The starting design is a 69-residue minibinder set against a six-bladed beta-propeller from Bacteroides.

Target sequence: MKVCIYSLFLSLLLLSCFKSEKSPYLILDPKEHVSEFISISEFVDTVMYIPLDTSMLIKGIGRHFLIDDDCMFFDTNEGVLKYSRQGIFLQKIGRVGGAPQEYTNYRAIAMDKENERIYVYSLPRKLIVYNFDGEFLNFFSVELPDDGLYPIQMYYRNGLIYFFYRNCLGGETRKSLFWVITDTKGQMKTFRRSNEIQLGADYAASYGLFGVNVKDADSFVYWDLFNDTVFHVNGMEAKIVYLWDKGKFRLLDTDNFEVPDDDRRICTAFVDAEHFLLLRWNTMRHVGAQVFLSYYDKKEKKAYKLDDSHVVPKSKLSLLNHFFAYERIDGREYLLMGAKVNELPDDMKDSLGNLSFEDEDNPILVLIRLNQ

Starting binder sequence: GEIIDPVLDFGEGIVKTVIFDEDDDSVKVEDYTVKVVKRESDENTRFFVVEIYDENGEYIREKKIIHFL

This is the structural model for those sequences.
């Protein structure tokens, strides 16, 4: 009895010592143990709507959600536009044209909230600076390692400008560009490429805005299609924080996309929230692609599937087929998306109670506040 | 419609972002022409087949594009 007790005690002590060593990475398996469901109501606090007034007709609000205390800025088919927090159109910021202070039709935008600056990037390599009143302040040529690439997202943090890029699929003879970080004058500070050259079929994909999202006030999550690595980017540093374990669902750079394969998965959205991960997965199909969401509770260390993707009951507003961004606003976590009025329930249309406009009129900003 | 913005490999280490509206039949990318020859769509995706031509109108290659919403 005493010998068994001492032996058990030593075994527990040894296990404790080995358990004090931890993996530097969290392993993500989006299909592992997914026999349980979670409802959106368990992580969403409320949904808010800001209709954009019809004094300025636009087709959409794009992928850049610049939300300040008093105003908002969007990149639109009518240029860079400023709105009140209530959705009233205030003014244009700059204009489309060929002059030094003018931008092109395809842009990326970022906001310095503290100094009240709007940065507008347009091909090729032009960085334009305005204040919040739309006054042109300066422009610069951006120092970039590659020509002819358009960033999927642009951010400003603490005197640095981040340009994030999506990797190329198939036929590439160089390492994909992941990001470039410059100062506010467009002078390059650092950049990152993939570790490998991507080989593959004659297939390329447009992935919306997946590849990067906000993580917290000063950092971002970046993930690559072919690498198993997920980064946190903070300042000019990058750390590997997650590894994919996709198993048979892993997209191979040698895959032939001519025949649909329901077993392949690509991550088309990644939210690294305070208490959970929210991931959107697509199968690689031309038509009839399946889309689903995985939820990972960080405290429980347990994965779930969403049982319903609709943000609002009885609406077409779904996390499965809309772009959404994650942002932190006034110390709270939000998912942000654009919607059209016809995607909302009829009683919600009537209850919005703002400007007279038709179902197919201007977009609505949807703010999905997450639980604390 | 939807803006499609794939990164395409034009060959010989030339990689460019190609930006077009889903309804466009062609787009100029510097001296290249990218021509949409097939499209299919559903609720969650847009699919295209494009042909890339050089400045002299010579065929370079075909690319397939999936855009996820």

The binder's sixth strand pairs with the target strand around A204 and S206, placing binder F68 against target Y207, I266, N282 and M284. Its first two strands lie against target loops around G148 and C168. All structures and changes in binding described here are computed, not measured. Each trial makes substitutions in the template, the best binder so far.

In the first trial, T17N+D42S is predicted to destabilize the complex severely. In the template, binder T17 packs on target L149 and Y150 and hydrogen-bonds to the backbone of G148 and Y150, while binder D42 bonds to the backbone of target G288. Losing threonine's strand-favoring branched side chain may matter, but the variant has no reliable pose in which to check.

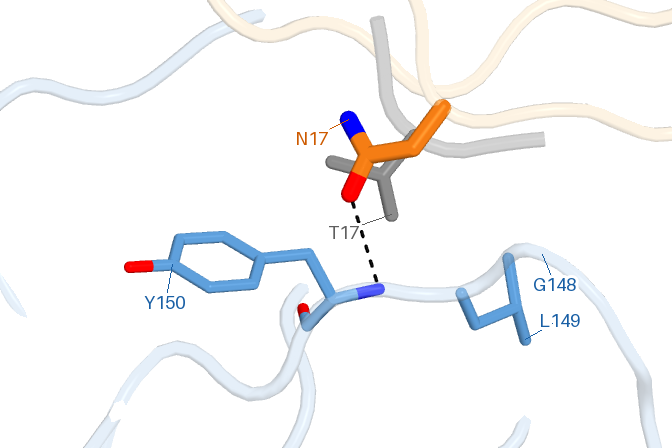
T17N beside target G148, L149 and Y150, with the old side chain gray, the new one orange and target residues blue. In every panel, a dashed line is a polar contact in that particular model; some don't hold up in repeat predictions, and the text doesn't count them.

With L8R+K63R, the modelled interface deteriorates. Binder R8 packs on target L169 and A204, where leucine made only glancing contact, but R63 gives up the lysine's packing on target D202. The pose shifts and binder V7 leaves target C168, so the new packing seems not to repay the disturbance.

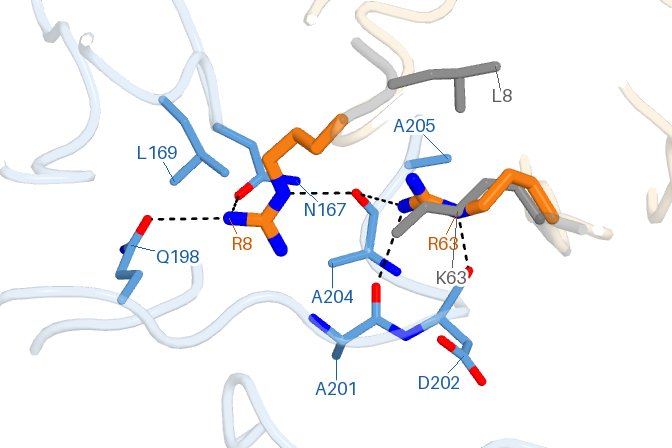
L8R+K63R near target L169, D202 and A204.

L8H+E40Q is predicted to impair binding greatly. Binder H8 finds no steady partner, and Q40 packs on target V287 as the glutamate did. The larger changes lie elsewhere: the pose moves, binder D5 loses its bonds to target R166, and binder T17 loses its backbone pairing with target G148.

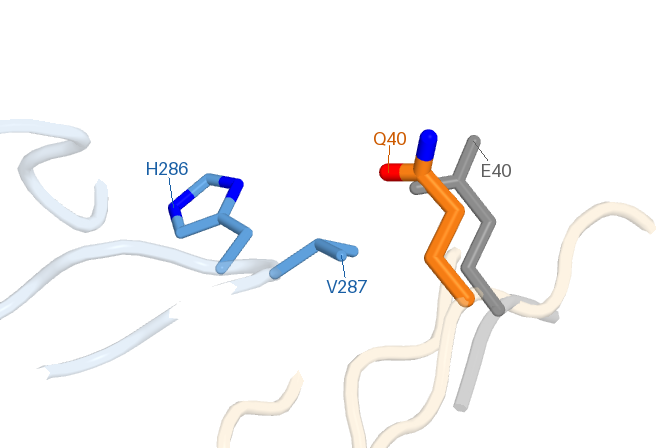
E40Q beside target H286 and V287.

The next pair, D9N+F47S, is predicted to destabilize the complex. Binder D9 packed on target G171 and hydrogen-bonded to the backbone of E172, whereas asparagine only brushes that loop. At binder position 47, serine is too small to reproduce the ring's packing on target Y203 and H286. Either loss could contribute.

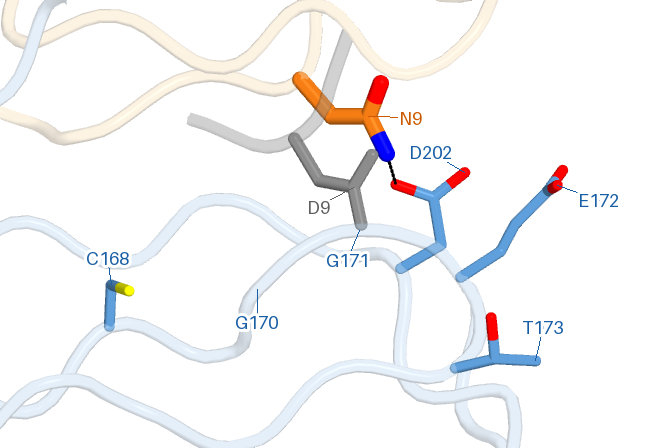
D9N near target G171 and E172.

The modelled interface deteriorates under D9H+L69E. Binder H9 keeps the aspartate's contacts and adds packing on target C168, while E69 settles against target N321, which leucine only grazed. These gains do not explain the outcome, although binder K64 does lose its salt bridge to target D202.

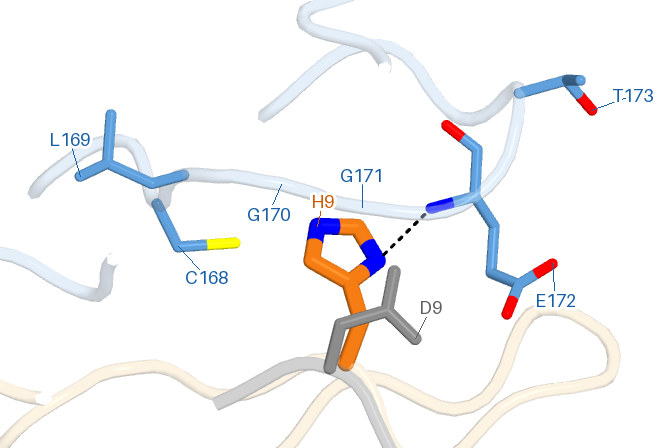
D9H against target C168, G171 and E172.

For I4G+L8I, the predicted damage to binding is large. Both original side chains hardly meet the target, and the variant cannot be placed with confidence, so contacts offer no explanation. Glycine may loosen the binder loop leading into D5 and P6.

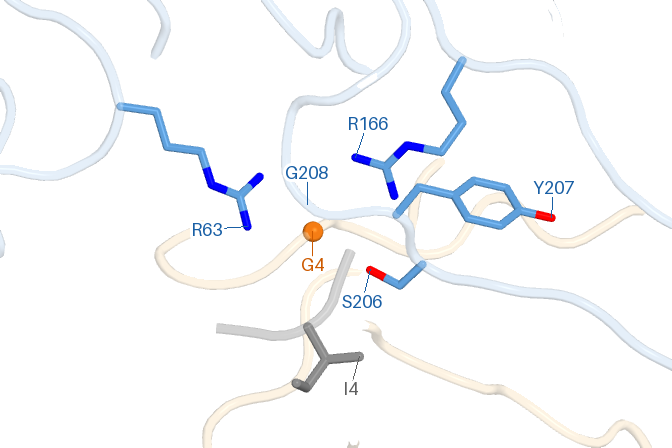
I4G near target R166, S206 and Y207, with the variant laid onto the template's pose.

K16R+T45V is predicted to destabilize the complex markedly. Binder K16 only skims target G148 and L149, but T45 hydrogen-bonds to the backbone of target H286. Valine has threonine's shape without its hydroxyl and cannot make that bond. This is a possible cause, though no dependable pose emerges.

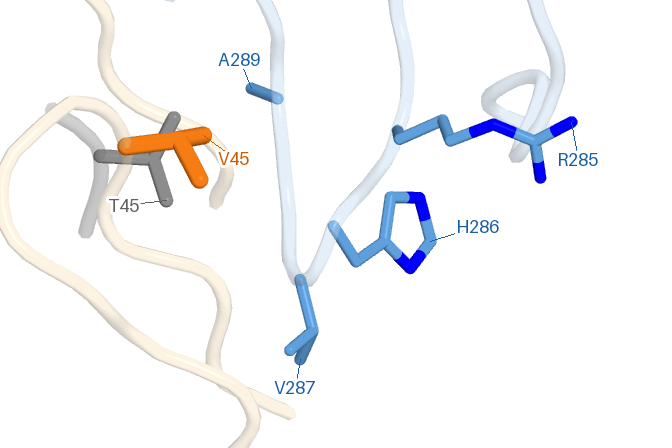
T45V near target R285, H286 and V287.

With I14K+K63M, the modelled interface improves. Binder position 14 has no steady target contact before or after. M63 keeps the packing on target D202 and extends it to Y203, plausibly because a flexible, uncharged side chain lies well against an aromatic ring. Binder V7 and V15 gain packing on target L169, while D5 loses hydrogen bonds to target R166 and S206. Neither substitution is tested alone, and both enter the template.

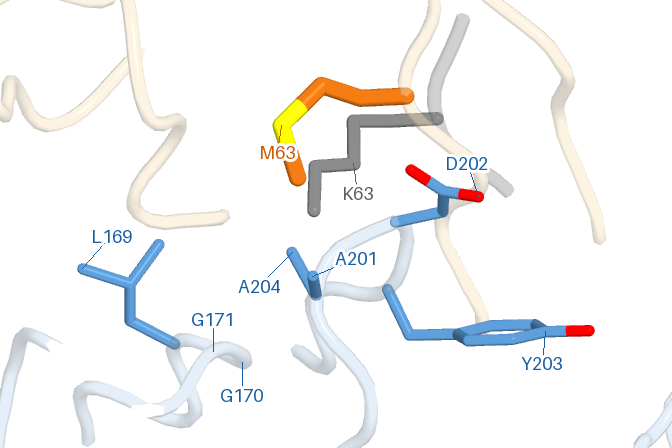
K63M beside target D202 and Y203.

I4F+G13S is predicted to impair binding severely. Binder F4 grazes target S206 just as isoleucine did, and S13 adds a backbone hydrogen bond to target E172. However, binder V7 leaves target L169, and binder F68 loses a backbone bond that the template makes to target G208. Those losses may outweigh the gain.

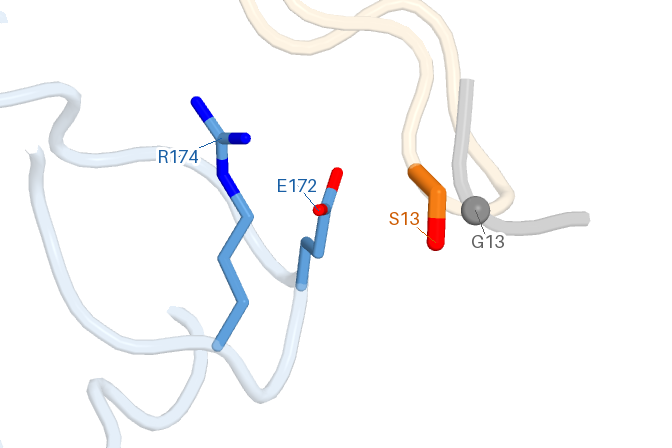
G13S near target E172 and R174.

The modelled interface deteriorates sharply with V7M+F68V. In the template, binder V7 packs on target L149, N167 and L169, and F68 covers the largely hydrophobic patch of target Y207, I266, N282 and M284. Valine probably cannot fill the ring's place, but no credible pose is found, and V7M may share responsibility.

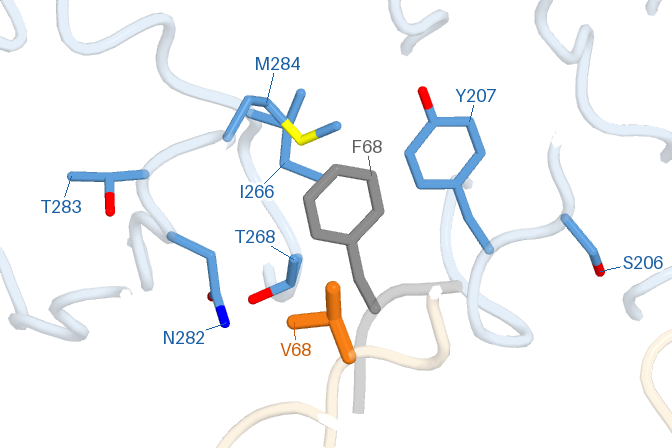
F68V among target Y207, I266, N282 and M284.

I3F+K64L is predicted to destabilize the complex greatly. Binder I3 has no steady partner, whereas K64 pairs its backbone with target D202 and A204, packs on Y203 and forms a salt bridge with E258. Leucine removes a charge suited to these acidic surroundings, though the variant's uncertain placement leaves that explanation tentative.

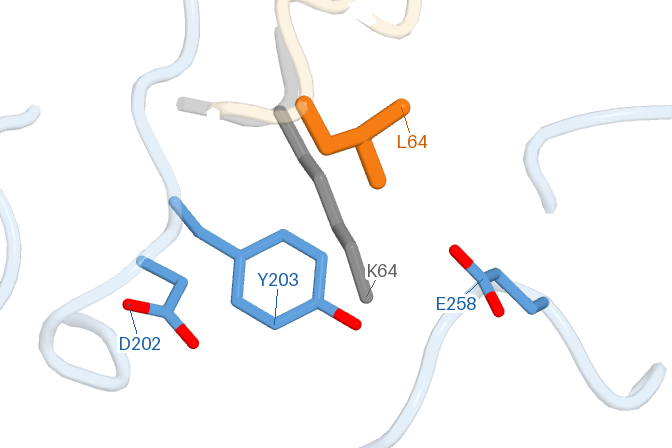
K64L near target D202, Y203 and E258, with the variant laid onto the template's pose.

For V7M+F47N, binding is predicted to be strongly impaired. Binder M7 retains target L149 but exchanges N167 and L169 for C168. Binder N47 replaces ring packing on target H286 with a hydrogen bond to its backbone, and binder K64 loses its salt bridge to target E258. Both trials containing V7M fare badly, as do both with a small polar residue at 47, suggesting that the original hydrophobic shapes fit better.

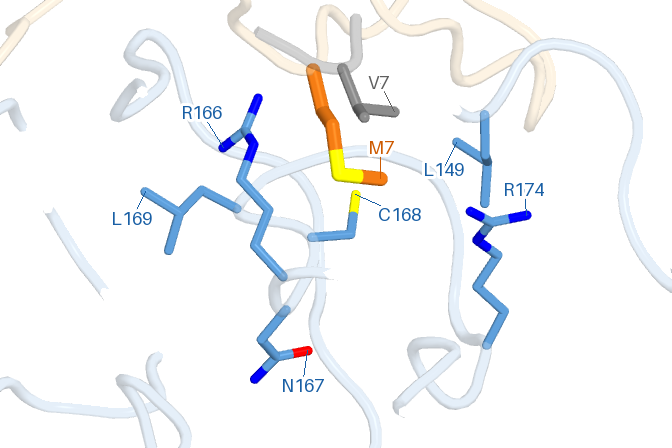
V7M near target L149, N167, C168 and L169.

D5L+E43V is predicted to stabilize the complex. Binder D5, salt-bridged to target R63 and R166 at the start, only brushes target S206 and Y207 in the current template. Leucine instead packs on target Y150, and its backbone hydrogen-bonds to N167 and S206, so a nonpolar side chain appears to suit this spot beside the tyrosine. Binder position 43 has no steady contact in either form, but nearby T45 and F47 gain packing on target M284 and F257, respectively, while binder E40 and D42 lose their hold on target V287 and G288. Credit cannot be divided, and both substitutions are carried forward.

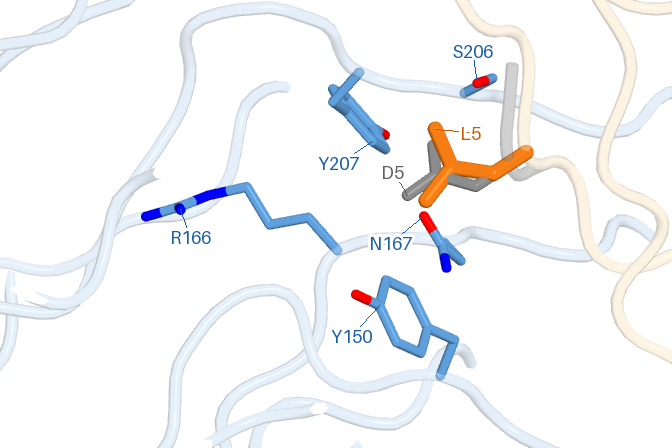
D5L beside target Y150, N167 and S206.

With P6I+I65P, the modelled interface deteriorates drastically. Binder P6 packed on target S206, while I65 made little contact itself but lies between K64 and I66, which both pair with the target's backbone. Proline lacks an amide hydrogen and restricts the backbone, so it may distort this strand. No trustworthy pose is available to confirm that.

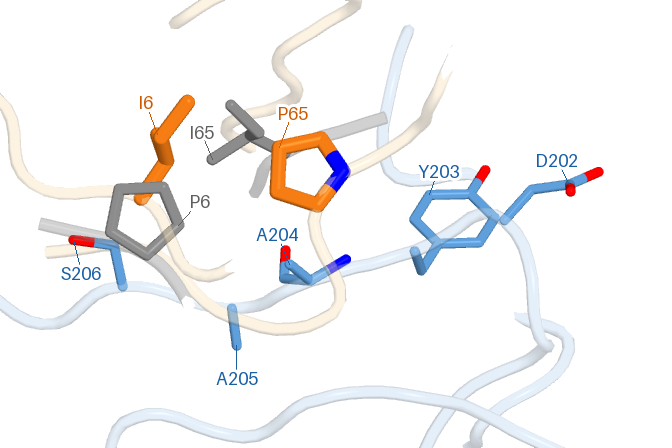
P6I+I65P near target D202 through S206, with the variant laid onto the template's pose.

I19V+N44Y is predicted to impair binding. Binder V19 still packs on target Y106. Binder N44 packed on target N282 and hydrogen-bonded to the backbone of T283 and Q290, whereas tyrosine only packs, on Q290 and V291. Binder T45 and F47 also come away from target M284 and F257, suggesting that the small amide helps seat this region.

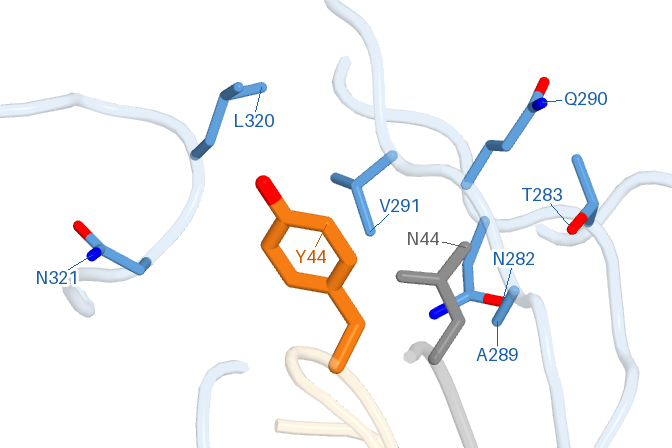
N44Y near target N282, T283, Q290 and V291.

G13M+L69I is predicted to destabilize the complex substantially. Binder M13 finds no steady partner. Binder I69, where leucine made only light contacts, packs on target H322 and F323 and bonds through its backbone to R280. Yet the pose shifts, binder P6 leaves target S206, and binder D9 and V15 leave target L169. The new contacts seem to come at the expense of established ones.

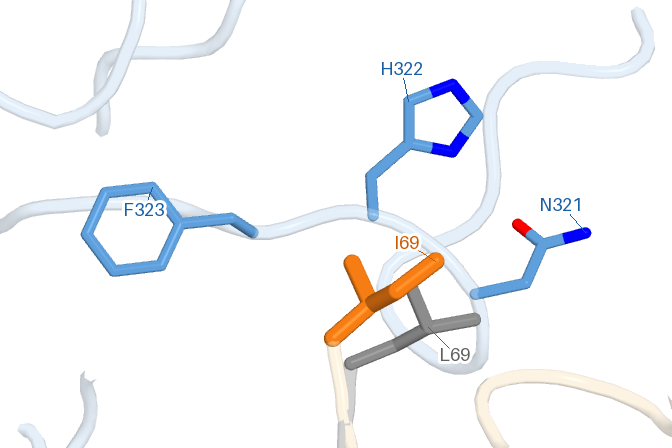
L69I near target N321, H322 and F323, with the template binder laid onto the new pose.

The best design overall carries D5L+I14K+E43V+K63M. It is predicted to bind far better than the starting design, and its interface is modelled with confidence.

Final binder sequence: GEIILPVLDFGEGKVKTVIFDEDDDSVKVEDYTVKVVKRESDVNTRFFVVEIYDENGEYIREMKIIHFL

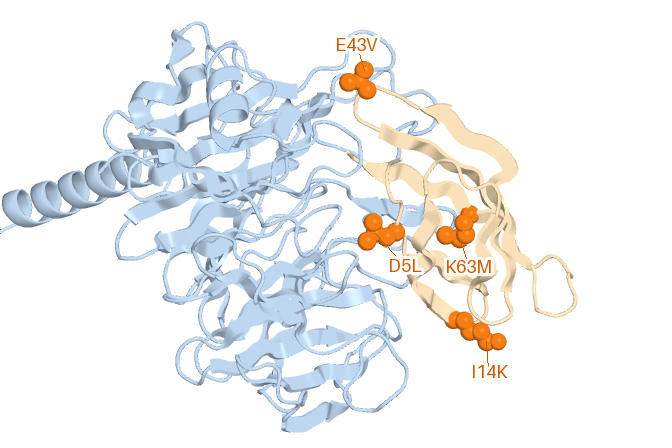
The whole final complex, with the target pale blue, the binder pale orange and the side chains that differ from the start as orange spheres.

For this target, the predictions favor an unbroken binder strand whose positions 64, 66 and 68 pair with the backbone of target D202, A204, S206 and G208. Because substitutions came in pairs, the side-chain preferences are inferences. Binder position 68 appears to need a large aromatic residue for the patch around target Y207, F210, I266 and M284, with lysine at 64 and methionine at 63 beside target D202 and Y203. Hydrophobic binder residues are also favored at 5 (leucine, on target Y150), 7 (valine, on target L149) and 47 (phenylalanine, on target F257). Small polar side chains that reach the target's backbone suit binder positions 17 (threonine) and 44 (asparagine).

The predictions argue against proline in the pairing strand, shrinking the binder's rings at 47 and 68, and lengthening its valine at 7. They also discourage replacing binder residues merely because they make little contact, as at 4, 8, 13 and 69, where a new local contact can accompany a poorer fit overall.